The starting design is a nanobody of 114 residues, set against the LPS-assembly lipoprotein LptE from Gammaproteobacteria.

Target sequence: MLLNKKSLFIPLVLLICSCNTGYQPIQSKSIFIANDVDVRFAELVHKRFFHEIKTEQRIDILDLKYYEKPFFSGIGARPTNLEIYYDLSYRLGNENKIQNINVKDNVYINEFNPIAQNNAVSQISYELMNQLIDELIMKVRN

Starting nanobody: QVQLVESGGGLVQAEGSLRLSCLVSGDLFDEGVLGWYRQAPGKQREFVARIGYLGFTEYADSVRGRFTISKDNSKKTLYLQMGSLQPEDTAVYYCRLTSETSYWGQGTQVTVSS

The predicted pose of the binder on its target:
Amino acid sequence: MLLNKKSLFIPLVLLICSCNTGYQPIQSKSIFIANDVDVRFAELVHKRFFHEIKTEQRIDILDLKYYEKPFFSGIGARPTNLEIYYDLSYRLGNENKIQNINVKDNVYINEFNPIAQNNAVSQISYELMNQLIDELIMKVRN
Amino acid sequence: QVQLVESGGGLVQAEGSLRLSCLVSGDLFDEGVLGWYRQAPGKQREFVARIGYLGFTEYADSVRGRFTISKDNSKKTLYLQMGSLQPEDTAVYYCRLTSETSYWGQGTQVTVSS
């Protein structure tokens, strides 16, 4: 049936197929991030590694451990500060060795304003996550 | 030295509710960050919720507004109240205590039928 050789529509179909084959996901092939890693950190890694690292080295982000330690100024005292910790577990290239970066900071405890307390923890968490990425970038460049 | 035992899982219909418990034995309940994770068949384990020393809570976006994490320090028990359950919430749910080391429970099955 020569109507299928109305070439205008066939080239249009090929154009659509070419558009589909040209699409690339935003995520870099050089970075893997485990599903249970804090999404805030995963987003920061993607944002900063897109703009700051041009390496062919594979980077596996395996775990981001979050924990807290209260600080007491004396025996029987209420805690005055909360130490906030992040421990990043990662692997570079095809190495079998898992490596770690620890970061920490403090927030004052504010028993009278829970909303301000939560905001302070969130802000410190964001700063520590950026510090982790700074240190990871240095490991990758060296 | 630290043991975590989950309970309260089971079969529930869609839009139903379920409460999970995690009993923590040992010294670290008051000092650790407590959380819930889940793993559906054939999928990677994912974060659900956590609660910090001062009661600060965080939730995965997929459960925010439907699930509530809480703890009872006197009973050394962590809870997950799950509401508006959907078949996609079907998974083994794990309790985690995180300090310098992570401790995991054995898991409890939650199955949500349509």

Numbering runs sequentially along each chain, not by an antibody scheme. Every structure here, and every gain or loss in binding, is a computational estimate rather than a measurement.

The nanobody lies along a target strand, with CDR1 Val33 against LptE's Tyr66, Tyr67 and Glu68 and CDR3 beside its Lys65. CDR2 reaches over the target's Pro70 and Leu82 to a helix bearing Gln117, Asn118 and Val121. Salt bridges join the binder's Arg45, Arg50, Glu58, Arg96 and Glu100 to the target's Asp36, Asp38, Arg40, Asp63 and Lys69, respectively. Each round makes replacements in the working design, the best so far, and is judged against it.

What does G52S/Y53V do in CDR2? Gly52 grazes the target's Glu68, while Tyr53 hydrogen-bonds to that residue through the backbone and rests on Pro70 and Leu82.

Result: Predicted binding is reduced. Val53 keeps the bond and touches the target's Glu68 and Pro70, but no longer Leu82. Valine may be too short, though Ser52 could also contribute.

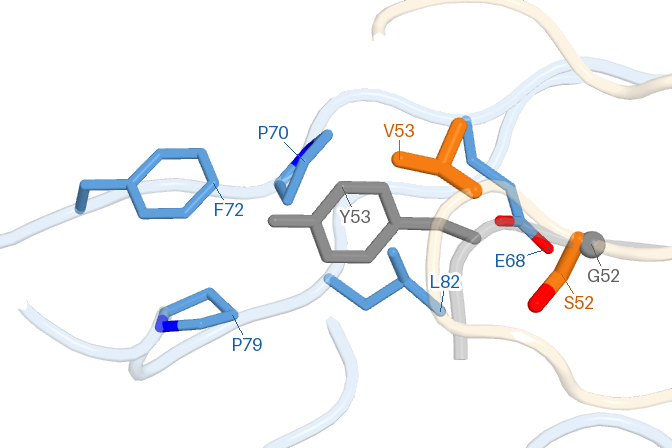
G52S/Y53V near the target's Glu68, Pro70 and Leu82, with old side chains gray, new ones orange and target residues blue. Dashes in these pictures mark polar contacts in a single prediction; a bond that most other predictions lack is treated as absent in the text.

How about R50I/E58S, also in CDR2? Arg50 pairs with the target's Asp38 and leans on Tyr66, near the like-charged Arg40. Glu58 pairs with that Arg40, near Asp38.

Result: This is a far poorer predicted binder, with no reliable placement on the target. Neither new side chain can form a salt bridge, so the charge pairing probably matters.

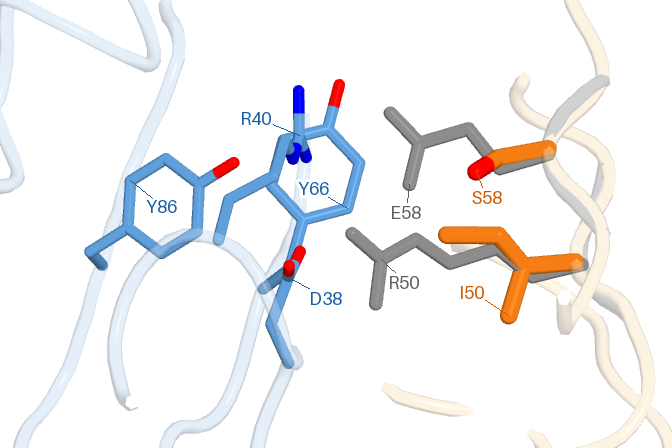
R50I/E58S overlaid on the earlier pose, beside the target's Asp38, Arg40 and Tyr66.

What happens with G32A? Gly32, in CDR1, has no lasting contact with LptE.

Result: Predicted binding is improved, and G32A enters the working design. Ala32 makes no steady contact either, but the binder's Glu31 now meets the target's Pro70, Gln44 meets Phe32, and Tyr53 meets Pro79. Alanine restricts the backbone more than glycine and may steady the loop.

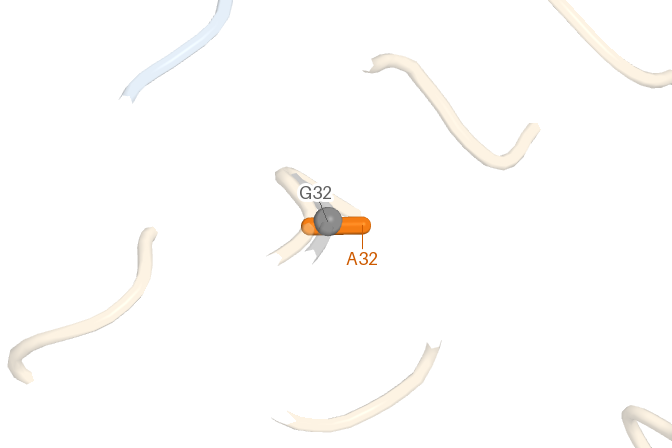
G32A, with no target residue close enough to be drawn.

What does F56Y change? In the working design, CDR2's Phe56 lies against Asn118 on the target helix.

Result: Predicted affinity is much lower, and the complex cannot be modelled with confidence. The only addition is a hydroxyl, which may be awkward to fit beside the helix.

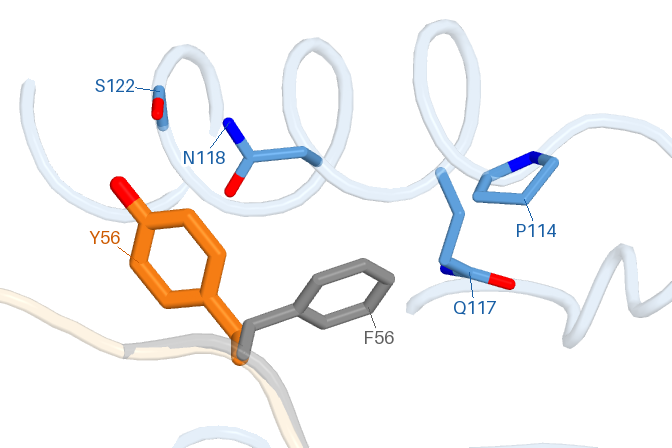
F56Y overlaid on the earlier pose, near the target's Gln117 and Asn118.

And Y53F? Alongside its backbone bond to the target's Glu68, Tyr53 now covers Pro70, Pro79 and Leu82.

Result: The replacement is expected to hurt. Phe53 retains all but the Pro79 contact, and the binder's Thr98 loses touch with the target's Tyr67. Tyrosine's hydroxyl seems to supply useful reach.

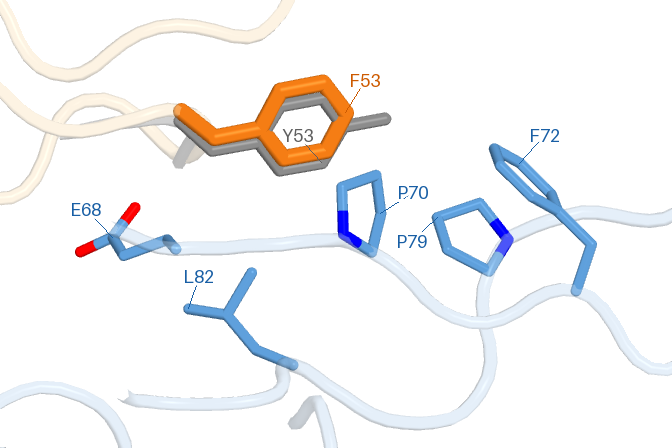
Y53F among the target's Glu68, Pro70, Pro79 and Leu82.

How does E100W fare in CDR3? Glu100 makes a backbone hydrogen bond to the target's Lys65, lies along Tyr67 and Lys69, and forms a salt bridge with the latter.

Result: Predicted binding is sharply reduced. Trp100 keeps only the backbone bond. The binder's Tyr53 gains contact with the target's Glu68, but Glu31 leaves Pro70 and Thr98 leaves Tyr67. A bulky neutral ring is apparently no substitute for an acid facing lysine.

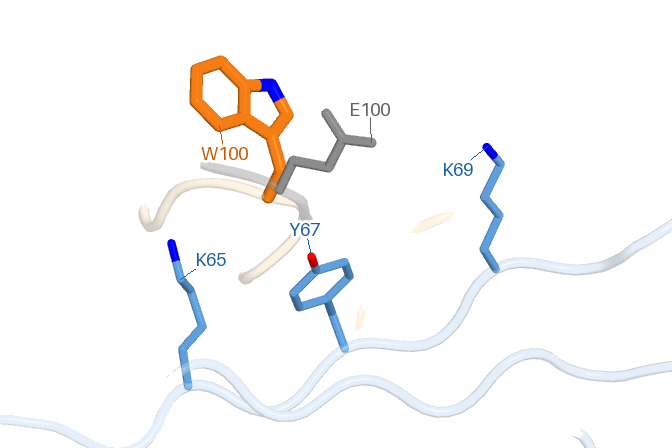
E100W beside the target's Lys65, Tyr67 and Lys69.

What comes of F56L/T101D? Phe56 sits against the target's Asn118, and Thr101, in CDR3, just brushes Lys65.

Result: The variant is a better predicted binder, and both replacements are kept. Leu56 touches the target's Gln117, Asn118 and Val121, although the binder's Gln44 loses the target's Phe32. Asp101 remains at the fringe of Lys65. Leucine may fit the helix better than a flat ring, but the added charge could help too.

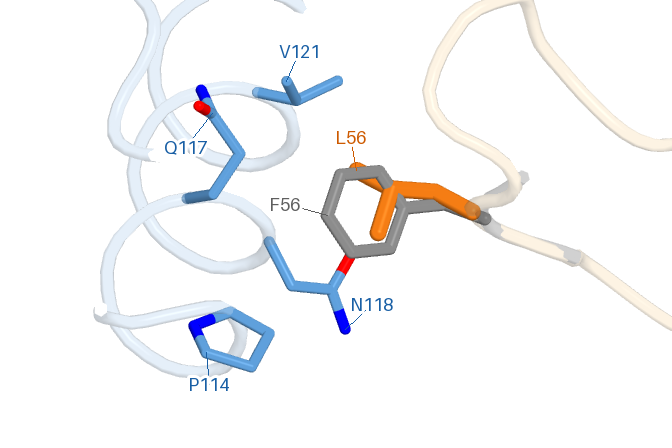
F56L against the target's Gln117, Asn118 and Val121.

What about L54I/T98N? CDR2's Leu54 contacts the target's Leu82, Ile109 and Gln117, while CDR3's Thr98 contacts Lys65 and Tyr67.

Result: Predicted affinity is higher, so both join the working design. Ile54 keeps Leu82 and Gln117 but gives up Ile109. Asn98 stays on Lys65 and trades Tyr67 for a hydrogen bond to the Tyr66 backbone, while the binder's Ser99 gains a backbone bond to Lys65. Closer bonding to the target strand is a plausible reason, though neither replacement is tested alone.

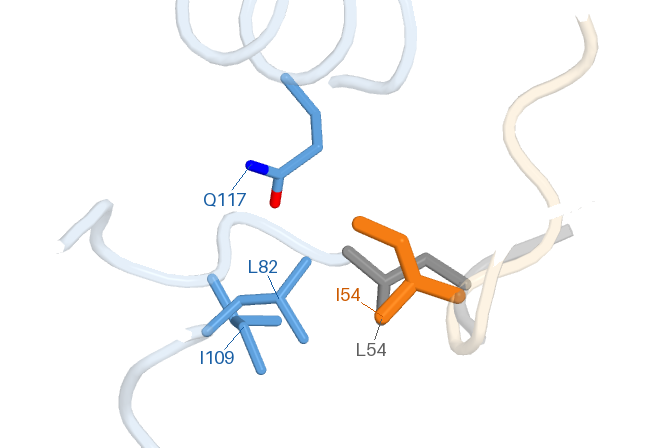
L54I near the target's Leu82, Ile109 and Gln117.

What follows from Y53G? Tyr53 still has its backbone bond to the target's Glu68 and its side chain over Pro70, Pro79 and Leu82.

Result: It is expected to reduce affinity. Gly53 holds only the bond, and the binder's Leu56 slips from the target's Asn118. As with valine and phenylalanine, covering less of this nonpolar patch seems costly.

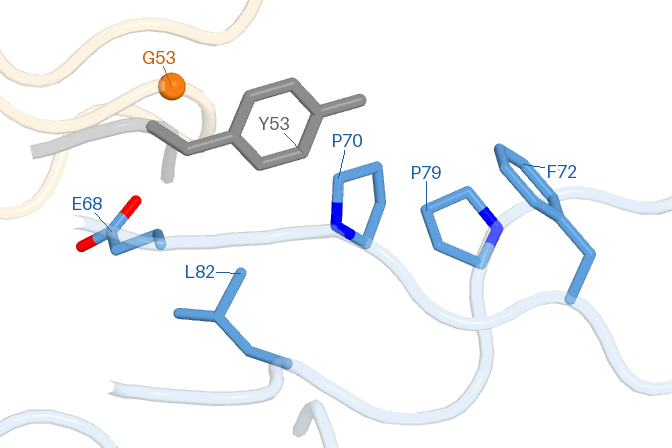
Y53G beside the target's Glu68, Pro70, Pro79 and Leu82.

What is the effect of S102D? Ser102, in CDR3, makes only glancing contact with the target's Lys65.

Result: Predicted affinity is lower. Asp102 does settle against Lys65, but it also comes near the target's Asp63, and repulsion between the acids probably outweighs the added contact.

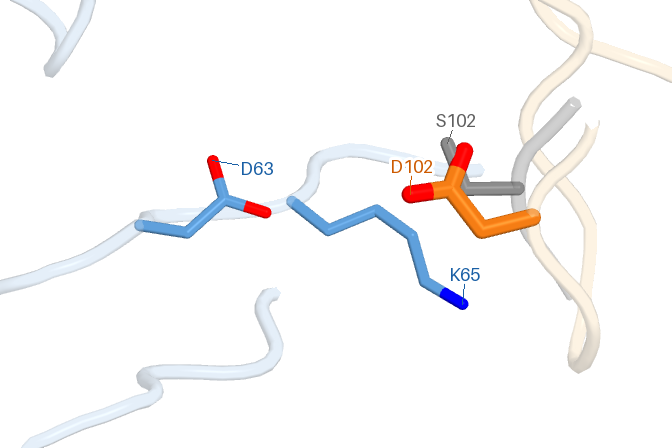
S102D near the target's Asp63 and Lys65.

How does CDR2 respond to G52L/I54R? Gly52 skims the target's Glu68, and Ile54 rests on Leu82 and Gln117.

Result: Predicted binding is greatly reduced, and no dependable binding position emerges. Leucine may crowd the loop, arginine may put a charge against the nonpolar Leu82, or both.

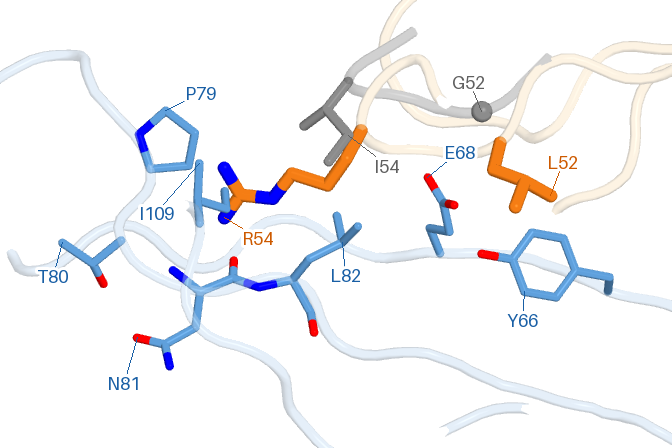
G52L/I54R overlaid on the earlier pose, near the target's Tyr66, Glu68 and Leu82.

What does L56Y do? Leu56 lies across the target's Gln117, Asn118 and Val121.

Result: The variant is a poorer predicted binder. Tyr56 touches Asn118 and Val121 but loses Gln117. Tyrosine has now lost to both phenylalanine and leucine here, suggesting that its long, polar-tipped ring suits this helix poorly.

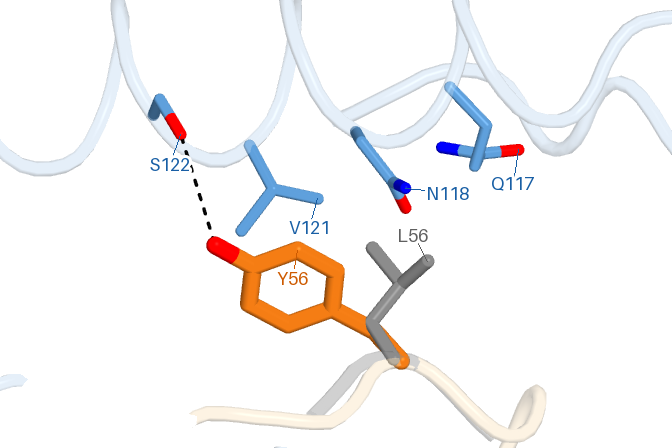
L56Y against the target's Gln117, Asn118 and Val121.

And Y53E/I54R? Tyr53 bonds to the target's Glu68 and covers Pro70, Pro79 and Leu82, while Ile54 meets Leu82 and Gln117.

Result: The pair is expected to hurt badly, and the nanobody's placement becomes uncertain. Charged groups likely suit this largely nonpolar surface poorly, and Glu53 could also repel the target's Glu68.

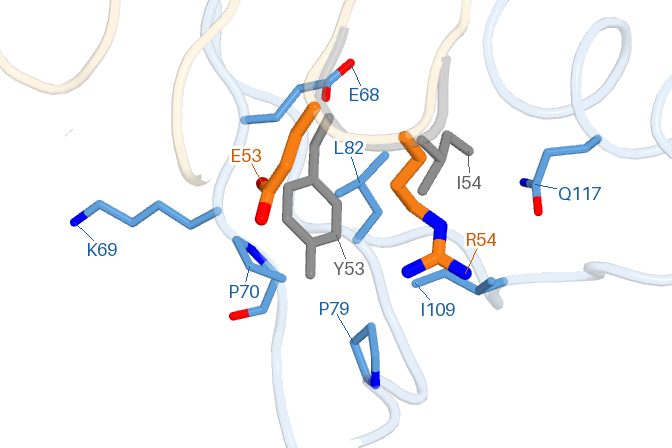
Y53E/I54R overlaid on the earlier pose, near the target's Glu68, Pro70 and Leu82.

What happens with G52L/D101N? Gly52 and Asp101 lightly touch the target's Glu68 and Lys65, respectively.

Result: Predicted affinity is far lower. Leu52 presses on the target's Tyr66, and Asn101 still only brushes Lys65. The binder's Tyr53 gains contact with Glu68, but Glu31 loses the target's Pro70, and Leu56 loses Gln117 and Val121. Added bulk may displace CDR2, though the lost charge could share the blame.

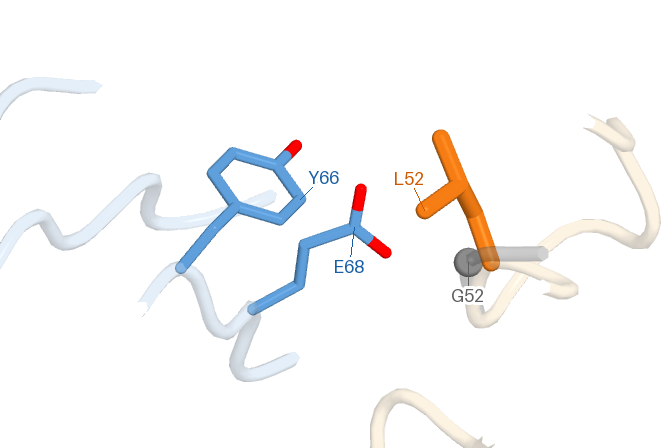
G52L beside the target's Tyr66 and Glu68.

How does L56I/N98S turn out? Leu56 spans the target's Gln117, Asn118 and Val121, while Asn98 touches Lys65 and bonds to the Tyr66 backbone.

Result: Predicted binding is reduced. Ile56 loses Asn118, and Ser98 keeps Lys65 but lacks the hydrogen bond. Isoleucine's different branching or serine's shorter reach could account for it.

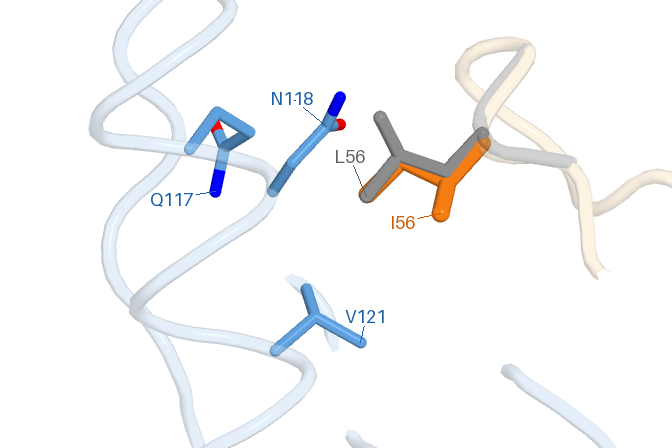
L56I near the target's Gln117, Asn118 and Val121.

The best design overall carries G32A/L54I/F56L/T98N/T101D. It is a far better predicted binder than the start, with a confidently modelled interface.

Final nanobody: QVQLVESGGGLVQAEGSLRLSCLVSGDLFDEAVLGWYRQAPGKQREFVARIGYIGLTEYADSVRGRFTISKDNSKKTLYLQMGSLQPEDTAVYYCRLNSEDSYWGQGTQVTVSS

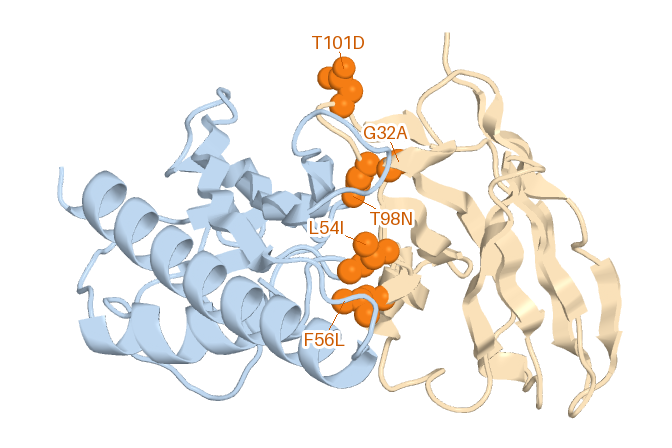
The whole final complex, with the target pale blue, the binder pale orange and the side chains that differ from the start as orange spheres.

For LptE, the predictions favor a binder that hydrogen-bonds along the target strand from Lys65 to Glu68, here through Tyr53, Asn98, Ser99 and Glu100. They favor tyrosine at binder position 53 to cover the target's Pro70, Pro79 and Leu82, and alanine over glycine at 32. Aliphatic side chains appear to suit 54 and 56, with leucine at 56 against the helix, although those choices arrive alongside other replacements.

Charges seem best kept complementary, with the binder's Arg50 facing the target's Asp38, Glu58 facing Arg40, and Glu100 facing Lys69. The binder's Arg45 and Arg96 also form salt bridges but are never varied. The predictions argue against tyrosine at binder position 56, tryptophan at 100, and an acid at 102 near the target's Asp63. On the less direct evidence of paired replacements, they also discourage anything larger than glycine at 52 and charged side chains at 53 or 54.